# Refining a nanobody against an Ensifer tetratricopeptide repeat protein

The starting design is a 114-residue nanobody (VHH) with no reliably predicted placement on its target, a tetratricopeptide repeat protein from Ensifer (possibly a single domain of it). Every structure and binding outcome here is computed, not measured.

Target sequence: MRQVLEKLLQDGKDDALLRFTLGSICLQEADFDTALAHVERAIAFDPDYSAAWKLRGAILLKLGRHQEAIQVWREGRTVAERKGDLQAAKEIGVFLKRLERQCLAANGNE

Starting nanobody: QVQLVESGGGLVQVGGSLRLSCVVSGSVDSDGEMGWYRQAPGKRREMVADILLVDFPSYAGSVKGRFTISRDNAKKTSYLQMNNVKPEDTGVYYCRLDDIRDYWGQGTQVTVSS

Predicted structure:
């Protein structure tokens, strides 16, 4: 699957959906840096792409870049809410709430 | 208290299949990342697969295309479907929940025989 999509990219079929799909596949393969590059391109093509904002935060979390993931998900939730994509906003909110609690605990309150 | 209990381990022939389950009990929000790790004798514990909610599974390169992680949040359970198993898959498999704290199960033995 990944090789087929990368060929489409080489053939000039570059757009938000292709980049999002490649980002998802790279995340699944634990190729997190490549996943991040693809999803950032997806958002550059379509800044209102709620699913791409959700994916970007997940990739940053896998990279251990927790504060960046929080910022991305806060913005992604705002994007989803503005577009009326209430399901995406709810899902991002769950991720965000959990990560914020995790970061509070990691600051040594225990 | 939070407890993670693995089940489904055992003996499996090379090329065979096995399904591991991990049930989370106790007062914990099960929205955290769930995962499976394994440890062979004399080796470090390594990641096999993990999944953030139900949306974002990730796999170690050595198990891609052979193993599948899934979860059922209503049952607070994660699953590892192991297909086409190889001798190098032998080890103790540990369930992990990455919540506010890391929680680990006690482990279940998987032995792949020829």
């Amino acid at each position: 699957m990944r090789q087929v999509l990368e060929k489409l990219l080489q053939d000039g079929k570059d757009d938000a959906l292709l980049r999002f799909t490649l980002g998802s596949i790279c995340l699944q393969e634990a190729d997190f840096d490549t996943a991040l590059a693809h999803v950032e391109r997806a958002i550059a093509f379509d800044p209102d792409y709620s699913a791409a904002w959700k994916l970007r935060g997940a990739i940053l979390l896998k990279l251990g870049r927790h504060q960046e993931a929080i910022q991305v998900w806060r913005e992604g939730r705002t994007v989803a809410e503005r577009k009326g994509d209430l399901q995406a906003a709810k899902e991002i909110g769950v991720f965000l709430k959990r990560l914020e609690r995790q970061c509070l605990a990691a600051n040594g309150n225990e | 208290q939070v407890q993670l209990v693995e089940s489904g381990g055992g003996l499996v022939q090379v090329g065979g299949s096995l399904r591991l389950s991990c049930v989370v009990s106790g007062s914990v929000d099960s929205d955290g990342e769930m995962g499976w790790y394994r440890q062979a004798p004399g080796k470090r514990r390594e990641m096999v697969a993990d999944i953030l909610l139900v949306d974002f599974p990730s796999y170690a390169g050595s198990v891609k295309g052979r193993f599948t992680i899934s979860r059922d949040n209503a049952k607070k359970t994660s699953y590892l479907q192991m297909n086409n198993v190889k001798p190098e898959d032998t080890g103790v498999y540990y369930c992990r929940l990455d919540d506010i704290r890391d929680y680990w199960g006690q482990g279940t033995q998987v032995t792949v025989s020829s």

Residues are numbered sequentially along each chain, not by an antibody scheme. All substitutions are in the binder, whose binding loops are CDR1, CDR2 and CDR3. Each variant is built from and compared with the current lead, initially the starting design.

## 1. p.Asp50Trp and p.Leu53Tyr

Two CDR2 residues without assignable contacts become large aromatics. Carrying both, the binder is predicted to bind less well than the current lead. Its placement stays uncertain, so contacts cannot explain why.

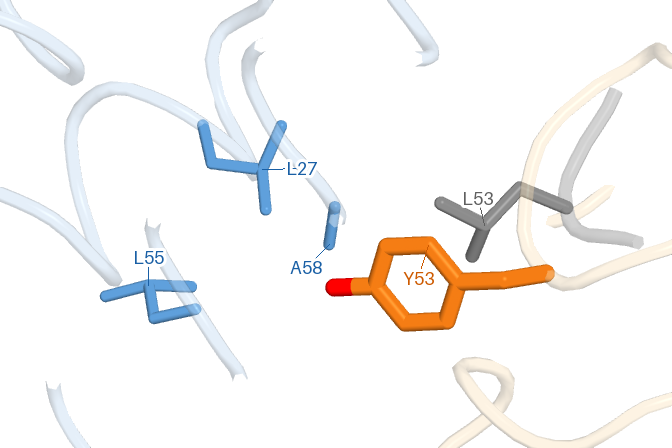
Close-up of p.Leu53Tyr with target Leu27, Leu55 and Ala58, showing the old side chain in gray, the new in orange and the target's residues in blue. Throughout, dashed lines are the polar contacts of just the one model drawn; the text follows the consensus of the predictions, so the two can differ.

## 2. p.Asp50His and p.Ile100Val

Histidine replaces the CDR2 aspartate and a CDR3 isoleucine is shortened; neither has known partners. Introducing the pair lowers predicted affinity, and again no dependable binding mode emerges.

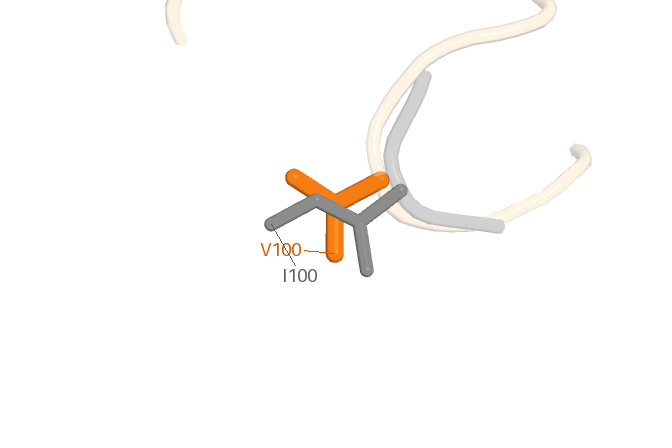
The p.Ile100Val site, with no target residue near enough to draw.

## 3. p.Leu52Glu and p.Phe56Glu

Two hydrophobic CDR2 residues, their contacts unresolved, become acidic. In this variant, modelled binding is weaker than in the current lead. The nanobody remains unplaced, though losing nonpolar surface may contribute.

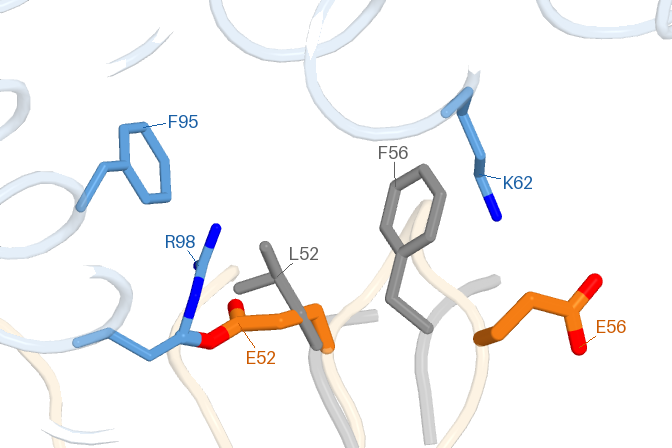
View of p.Phe56Glu and p.Leu52Glu with target Lys62, Phe95 and Arg98.

## 4. p.Gly32Tyr and p.Leu52Met

A CDR1 glycine gains an aromatic side chain, and a CDR2 leucine becomes flexible methionine. Neither has established contacts. The variant's predicted binding underperforms the current lead, with no trustworthy arrangement to suggest a cause.

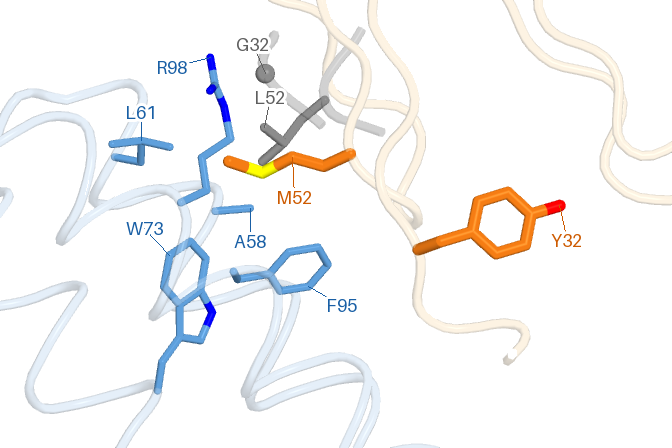
View of p.Leu52Met and p.Gly32Tyr with target Ala58, Leu61, Trp73, Phe95 and Arg98.

## 5. p.Glu33Asp and p.Asp55Glu

Two acids with undefined partners change length, shortening in CDR1 and lengthening in CDR2. The predicted outcome is a gain of affinity, and this variant becomes the current lead.

The nanobody now docks convincingly. Its Asp33 forms a salt bridge with target Arg98, and its Glu55 forms one with target Lys54, despite lying near the target's like-charged Glu91. The new lengths probably position the charges better, though either substitution could be responsible.

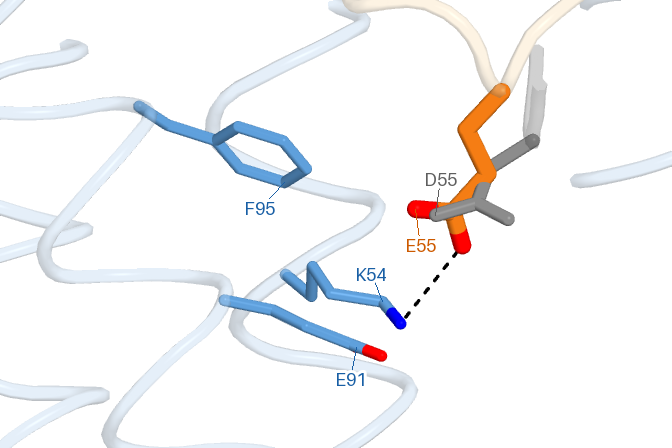
View of p.Asp55Glu with target Lys54, Glu91 and Phe95.

## 6. p.Asp31Lys and p.Leu53Ala

In CDR1, Asp31 rests against target Arg98 and shares a backbone hydrogen bond with it; binder Leu53 lies against target Trp73 and Phe95. Carrying these substitutions, the binder is greatly impaired in predicted binding. Its placement becomes uncertain. Alanine may leave a gap beside the aromatic rings, and lysine may repel the arginine.

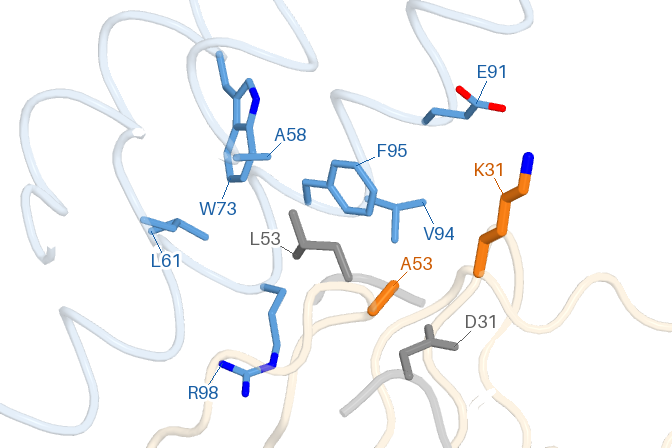
View of p.Leu53Ala and p.Asp31Lys with target residues including Trp73, Phe95 and Arg98.

## 7. p.Leu53Glu and p.Asp98Leu

Binder Leu53 covers target Trp73 and Phe95, while Asp98 in CDR3 only grazes target Arg98 and Gln102. Introducing the pair sharply lowers predicted affinity. Reliable docking disappears, plausibly because burying a carboxylate against aromatic rings is costly, although the CDR3 change may contribute.

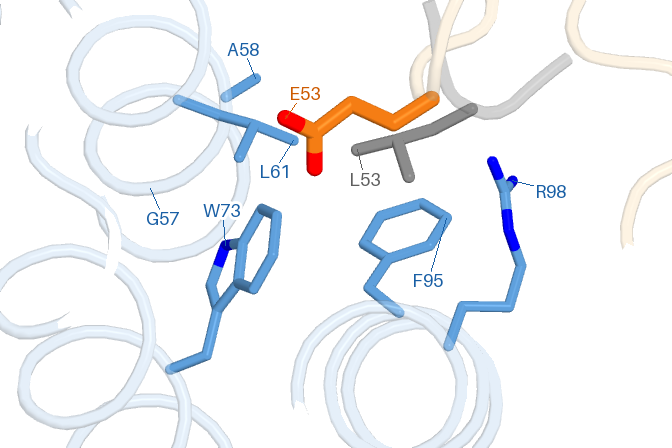
View of p.Leu53Glu with target residues including Leu61, Trp73 and Phe95.

## 8. p.Pro57Ile and p.Asp98Glu

Pro57 in CDR2 brushes target Leu27 and Gln28, and binder Asp98 is similarly peripheral to target Arg98 and Gln102. In this variant, computed binding is stronger, making it the current lead. Both new residues keep the same faint contacts, which leaves the gain unexplained.

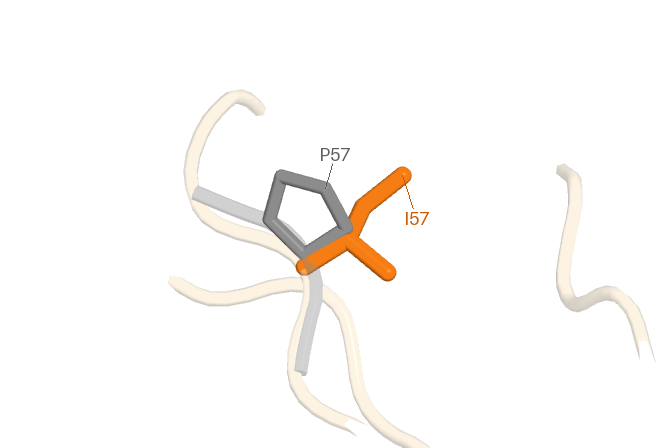
The p.Pro57Ile site, with no target residue near enough to draw.

## 9. p.Asp31Arg and p.Leu53Met

Binder Asp31 has its backbone hydrogen bond to target Arg98, and binder Leu53 meets target Trp73 and Phe95. The variant's predicted binding falls short of the current lead. Both interactions persist, so the cause is unclear; repulsion between arginines and methionine's flexibility are possibilities.

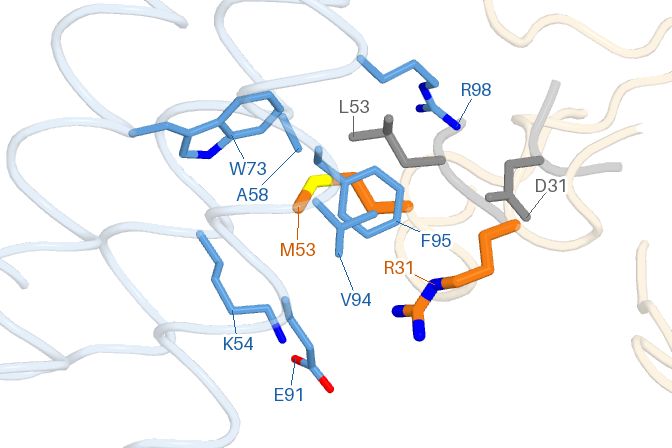
View of p.Leu53Met and p.Asp31Arg with target residues including Trp73, Phe95 and Arg98.

## 10. p.Asp31Ala and p.Asp50Leu

Two binder acids become nonpolar: Asp31, hydrogen-bonded through its backbone to target Arg98, and Asp50, salt-bridged to target Lys62. The predicted outcome is a large loss of affinity. No settled placement remains, perhaps because leucine cannot pair with the lysine's charge.

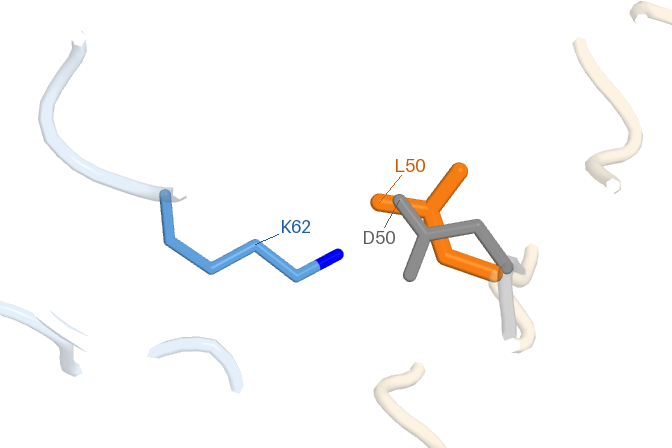
View of p.Asp50Leu with target Lys62.

## 11. p.Met34Val and p.Asp102Glu

Neither Met34 in CDR1 nor Asp102 in CDR3 touches the target consistently. Carrying both substitutions, the binder improves in predicted binding and becomes the current lead. The new residues also lack lasting contacts, so any effect may be indirect, through loop shape.

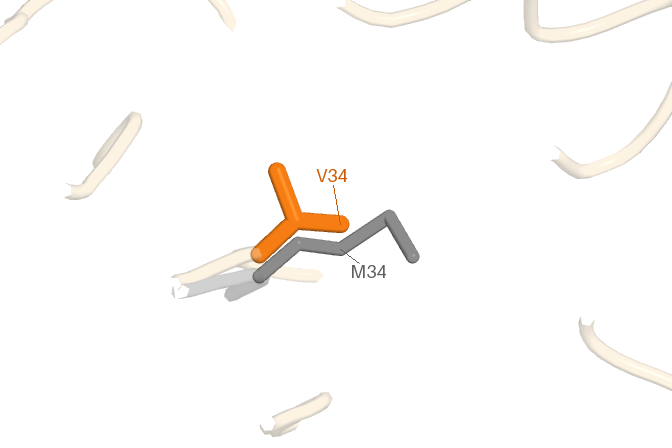
The p.Met34Val site, with no target residue near enough to draw.

## 12. p.Leu52Asn and p.Arg101Tyr

Binder Leu52 nestles against target Ala58, Leu61 and Lys62; Arg101 in CDR3 has no regular partner. Introducing the pair greatly lowers expected affinity. The docking is no longer dependable, and polar asparagine is probably a poor match for this largely nonpolar patch.

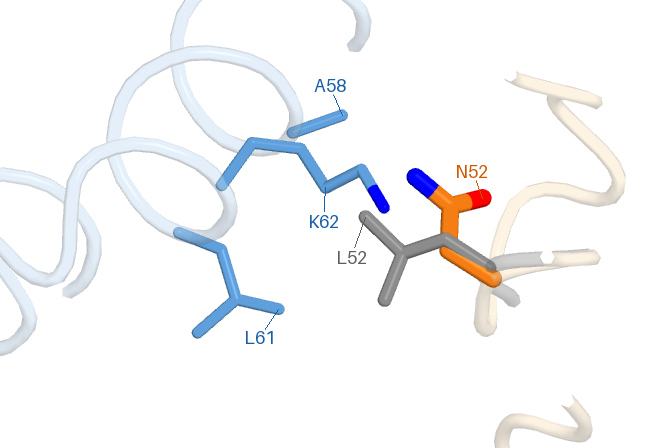
View of p.Leu52Asn with target Ala58, Leu61 and Lys62.

## 13. p.Asp33Asn and p.Glu98Thr

Binder Asp33 pairs with target Arg98, while binder Glu98 skims that arginine and target Gln102. With both acids neutralized, modelled binding is weaker than in the current lead.

Both new residues merely graze target Gln102. Among other rearrangements, binder Asp31 trades its backbone hydrogen bond for a salt bridge with target Arg98, and binder Leu52 leaves target Ala58. The replacement bridge apparently does not make up for the losses.

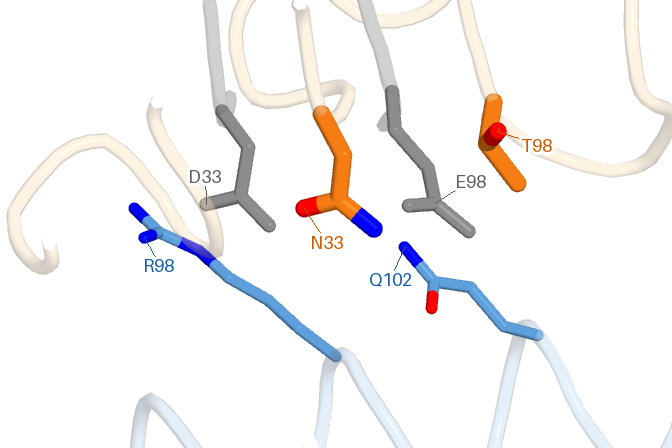
View of p.Asp33Asn and p.Glu98Thr with target Arg98 and Gln102.

## 14. p.Phe56Leu and p.Ile100Thr

Binder Phe56 sits among target Leu27, Lys54, Leu55 and Ala58, and binder Ile100 leans on target Arg101. The variant's predicted binding falls far below the current lead. It cannot be placed reliably, possibly because both substitutions remove hydrophobic surface.

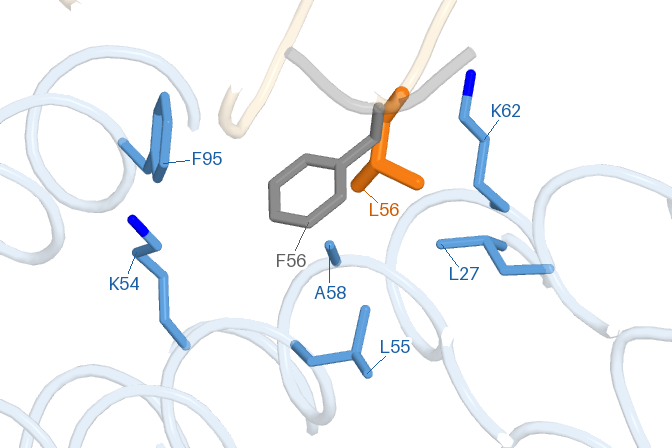
View of p.Phe56Leu with target residues including Leu27, Lys54, Leu55 and Ala58.

## 15. p.Asp33Glu and p.Leu52Phe

Two binder residues grow: Asp33, the partner of target Arg98, and Leu52, which contacts target Ala58, Leu61 and Lys62. The predicted outcome is a large loss of affinity.

Binder Glu33 loses the bridge and only brushes target Lys62, while binder Asp29 takes over the arginine. The new phenylalanine exchanges target Leu61 for Leu27, and binder Phe56 loses target Lys54. The larger side chains seem to disturb a close fit.

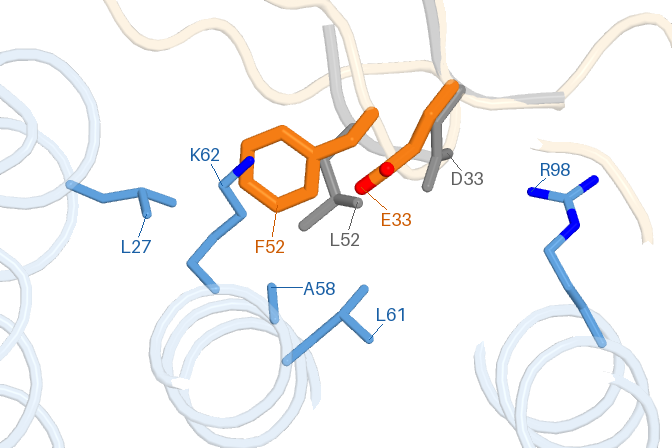
View of p.Leu52Phe and p.Asp33Glu with target Leu27, Ala58, Leu61, Lys62 and Arg98.

## 16. p.Leu53Phe and p.Tyr59Asn

Binder Leu53 contacts target Trp73 and Phe95; Tyr59 in CDR2 hydrogen-bonds to target Gln28, backbone to backbone. The variant's predicted binding roughly parallels the current lead, which is retained.

The phenylalanine keeps the aromatic contacts and adds target Leu61 and Arg98, while binder Phe56 and Ser58 gain hydrogen bonds to target Lys62. Asparagine preserves the backbone bond, which needs no particular side chain. The extra contacts bring no evident net benefit.

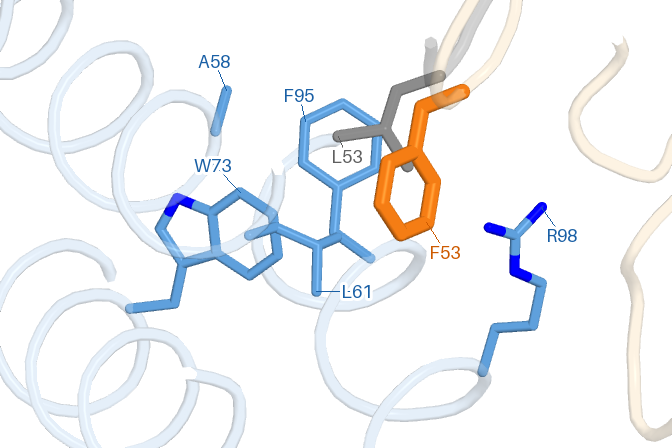
View of p.Leu53Phe with target Ala58, Leu61, Trp73, Phe95 and Arg98.

## 17. p.Asp33Pro and p.Asp99Gly

Binder Asp33 bridges to target Arg98, and Asp99 in CDR3 makes a backbone hydrogen bond to target Gln102. Carrying this pair, the binder is severely impaired in predicted binding.

Both interactions fade to glancing contacts and the nanobody shifts. Its Ile100 reaches target His66 and Cys103, but its Leu53 leaves target Trp73. Losing two polar anchors while altering backbone flexibility probably unseats the loops.

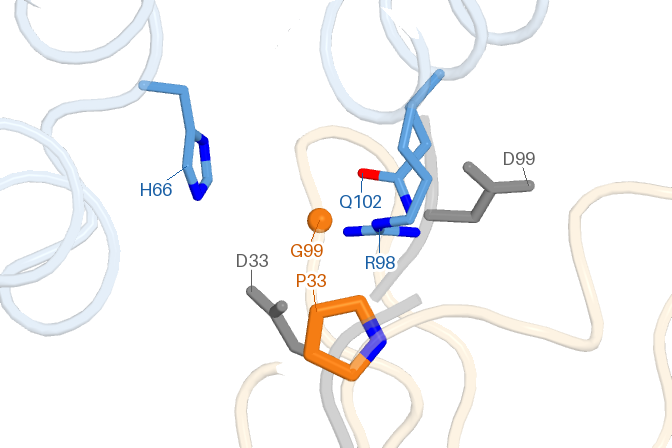
View of p.Asp99Gly and p.Asp33Pro with target His66, Arg98 and Gln102.

## 18. p.Phe56Leu and p.Tyr59Phe

Binder Phe56 spans target Leu27, Lys54, Leu55 and Ala58, while binder Tyr59 holds the backbone of target Gln28. Introducing both substitutions steeply lowers computed affinity.

The backbone bond survives, but the leucine reaches only target Leu27 and Leu55, and binder Ser58 loses target Phe32. Together with variant 14, this suggests leucine underfills the site, though it is never tested alone.

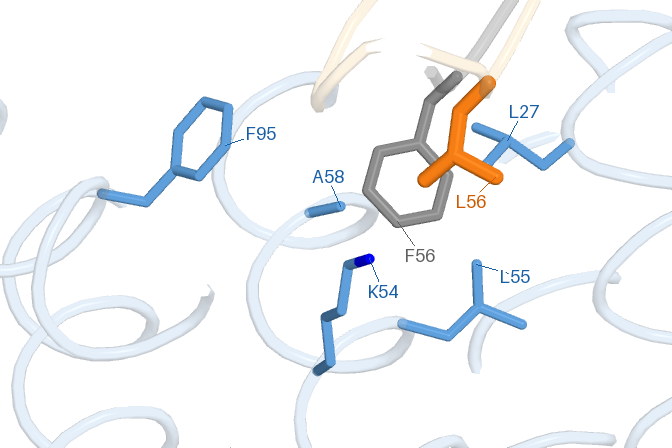
View of p.Phe56Leu with target Leu27, Lys54, Leu55, Ala58 and Phe95.

## The resulting design and what the target favors

The best design is variant 11, which accumulates p.Glu33Asp, p.Met34Val, p.Asp55Glu, p.Pro57Ile, p.Asp98Glu and p.Asp102Glu. It has a confidently modelled interface and is predicted to bind far better than the start.

Final nanobody: QVQLVESGGGLVQVGGSLRLSCVVSGSVDSDGDVGWYRQAPGKRREMVADILLVEFISYAGSVKGRFTISRDNAKKTSYLQMNNVKPEDTGVYYCRLEDIREYWGQGTQVTVSS

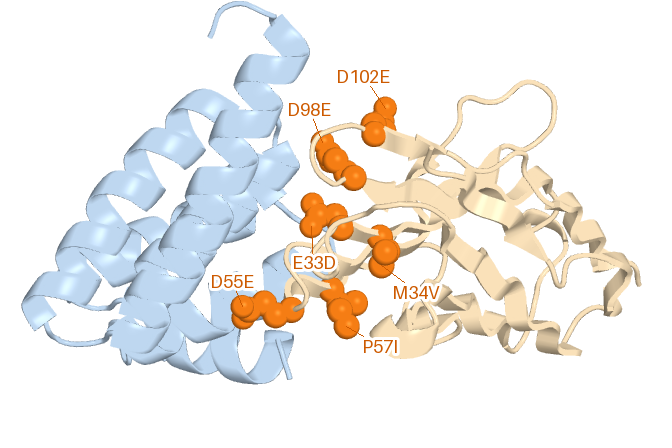
The whole complex, with the target pale blue, the binder pale orange and side chains that differ from the start as orange spheres.

Because substitutions come in pairs, individual preferences are inferences. On this mostly helical surface, the predictions favor a hydrophobic CDR2 center: leucine at binder position 52 against target Ala58 and Leu61, leucine or phenylalanine at 53 against target Trp73 and Phe95, and phenylalanine at 56 against target Leu27 and Leu55.

Around it, they favor acids facing basic residues, with binder Asp33, Asp50 and Glu55 meeting target Arg98, Lys62 and Lys54, respectively. Hydrogen bonds from binder Asp31, Ser58, Tyr59 and Asp99 line the edge, alongside binder Lys64 pairing with target Glu29 and binder Ile100 resting on target Arg101.

In the binder, the predictions argue against shrinking the hydrophobic center or making it polar, enlarging residue 52, placing a positive charge at 31, removing the acid at 50, and lengthening or neutralizing the aspartate at 33.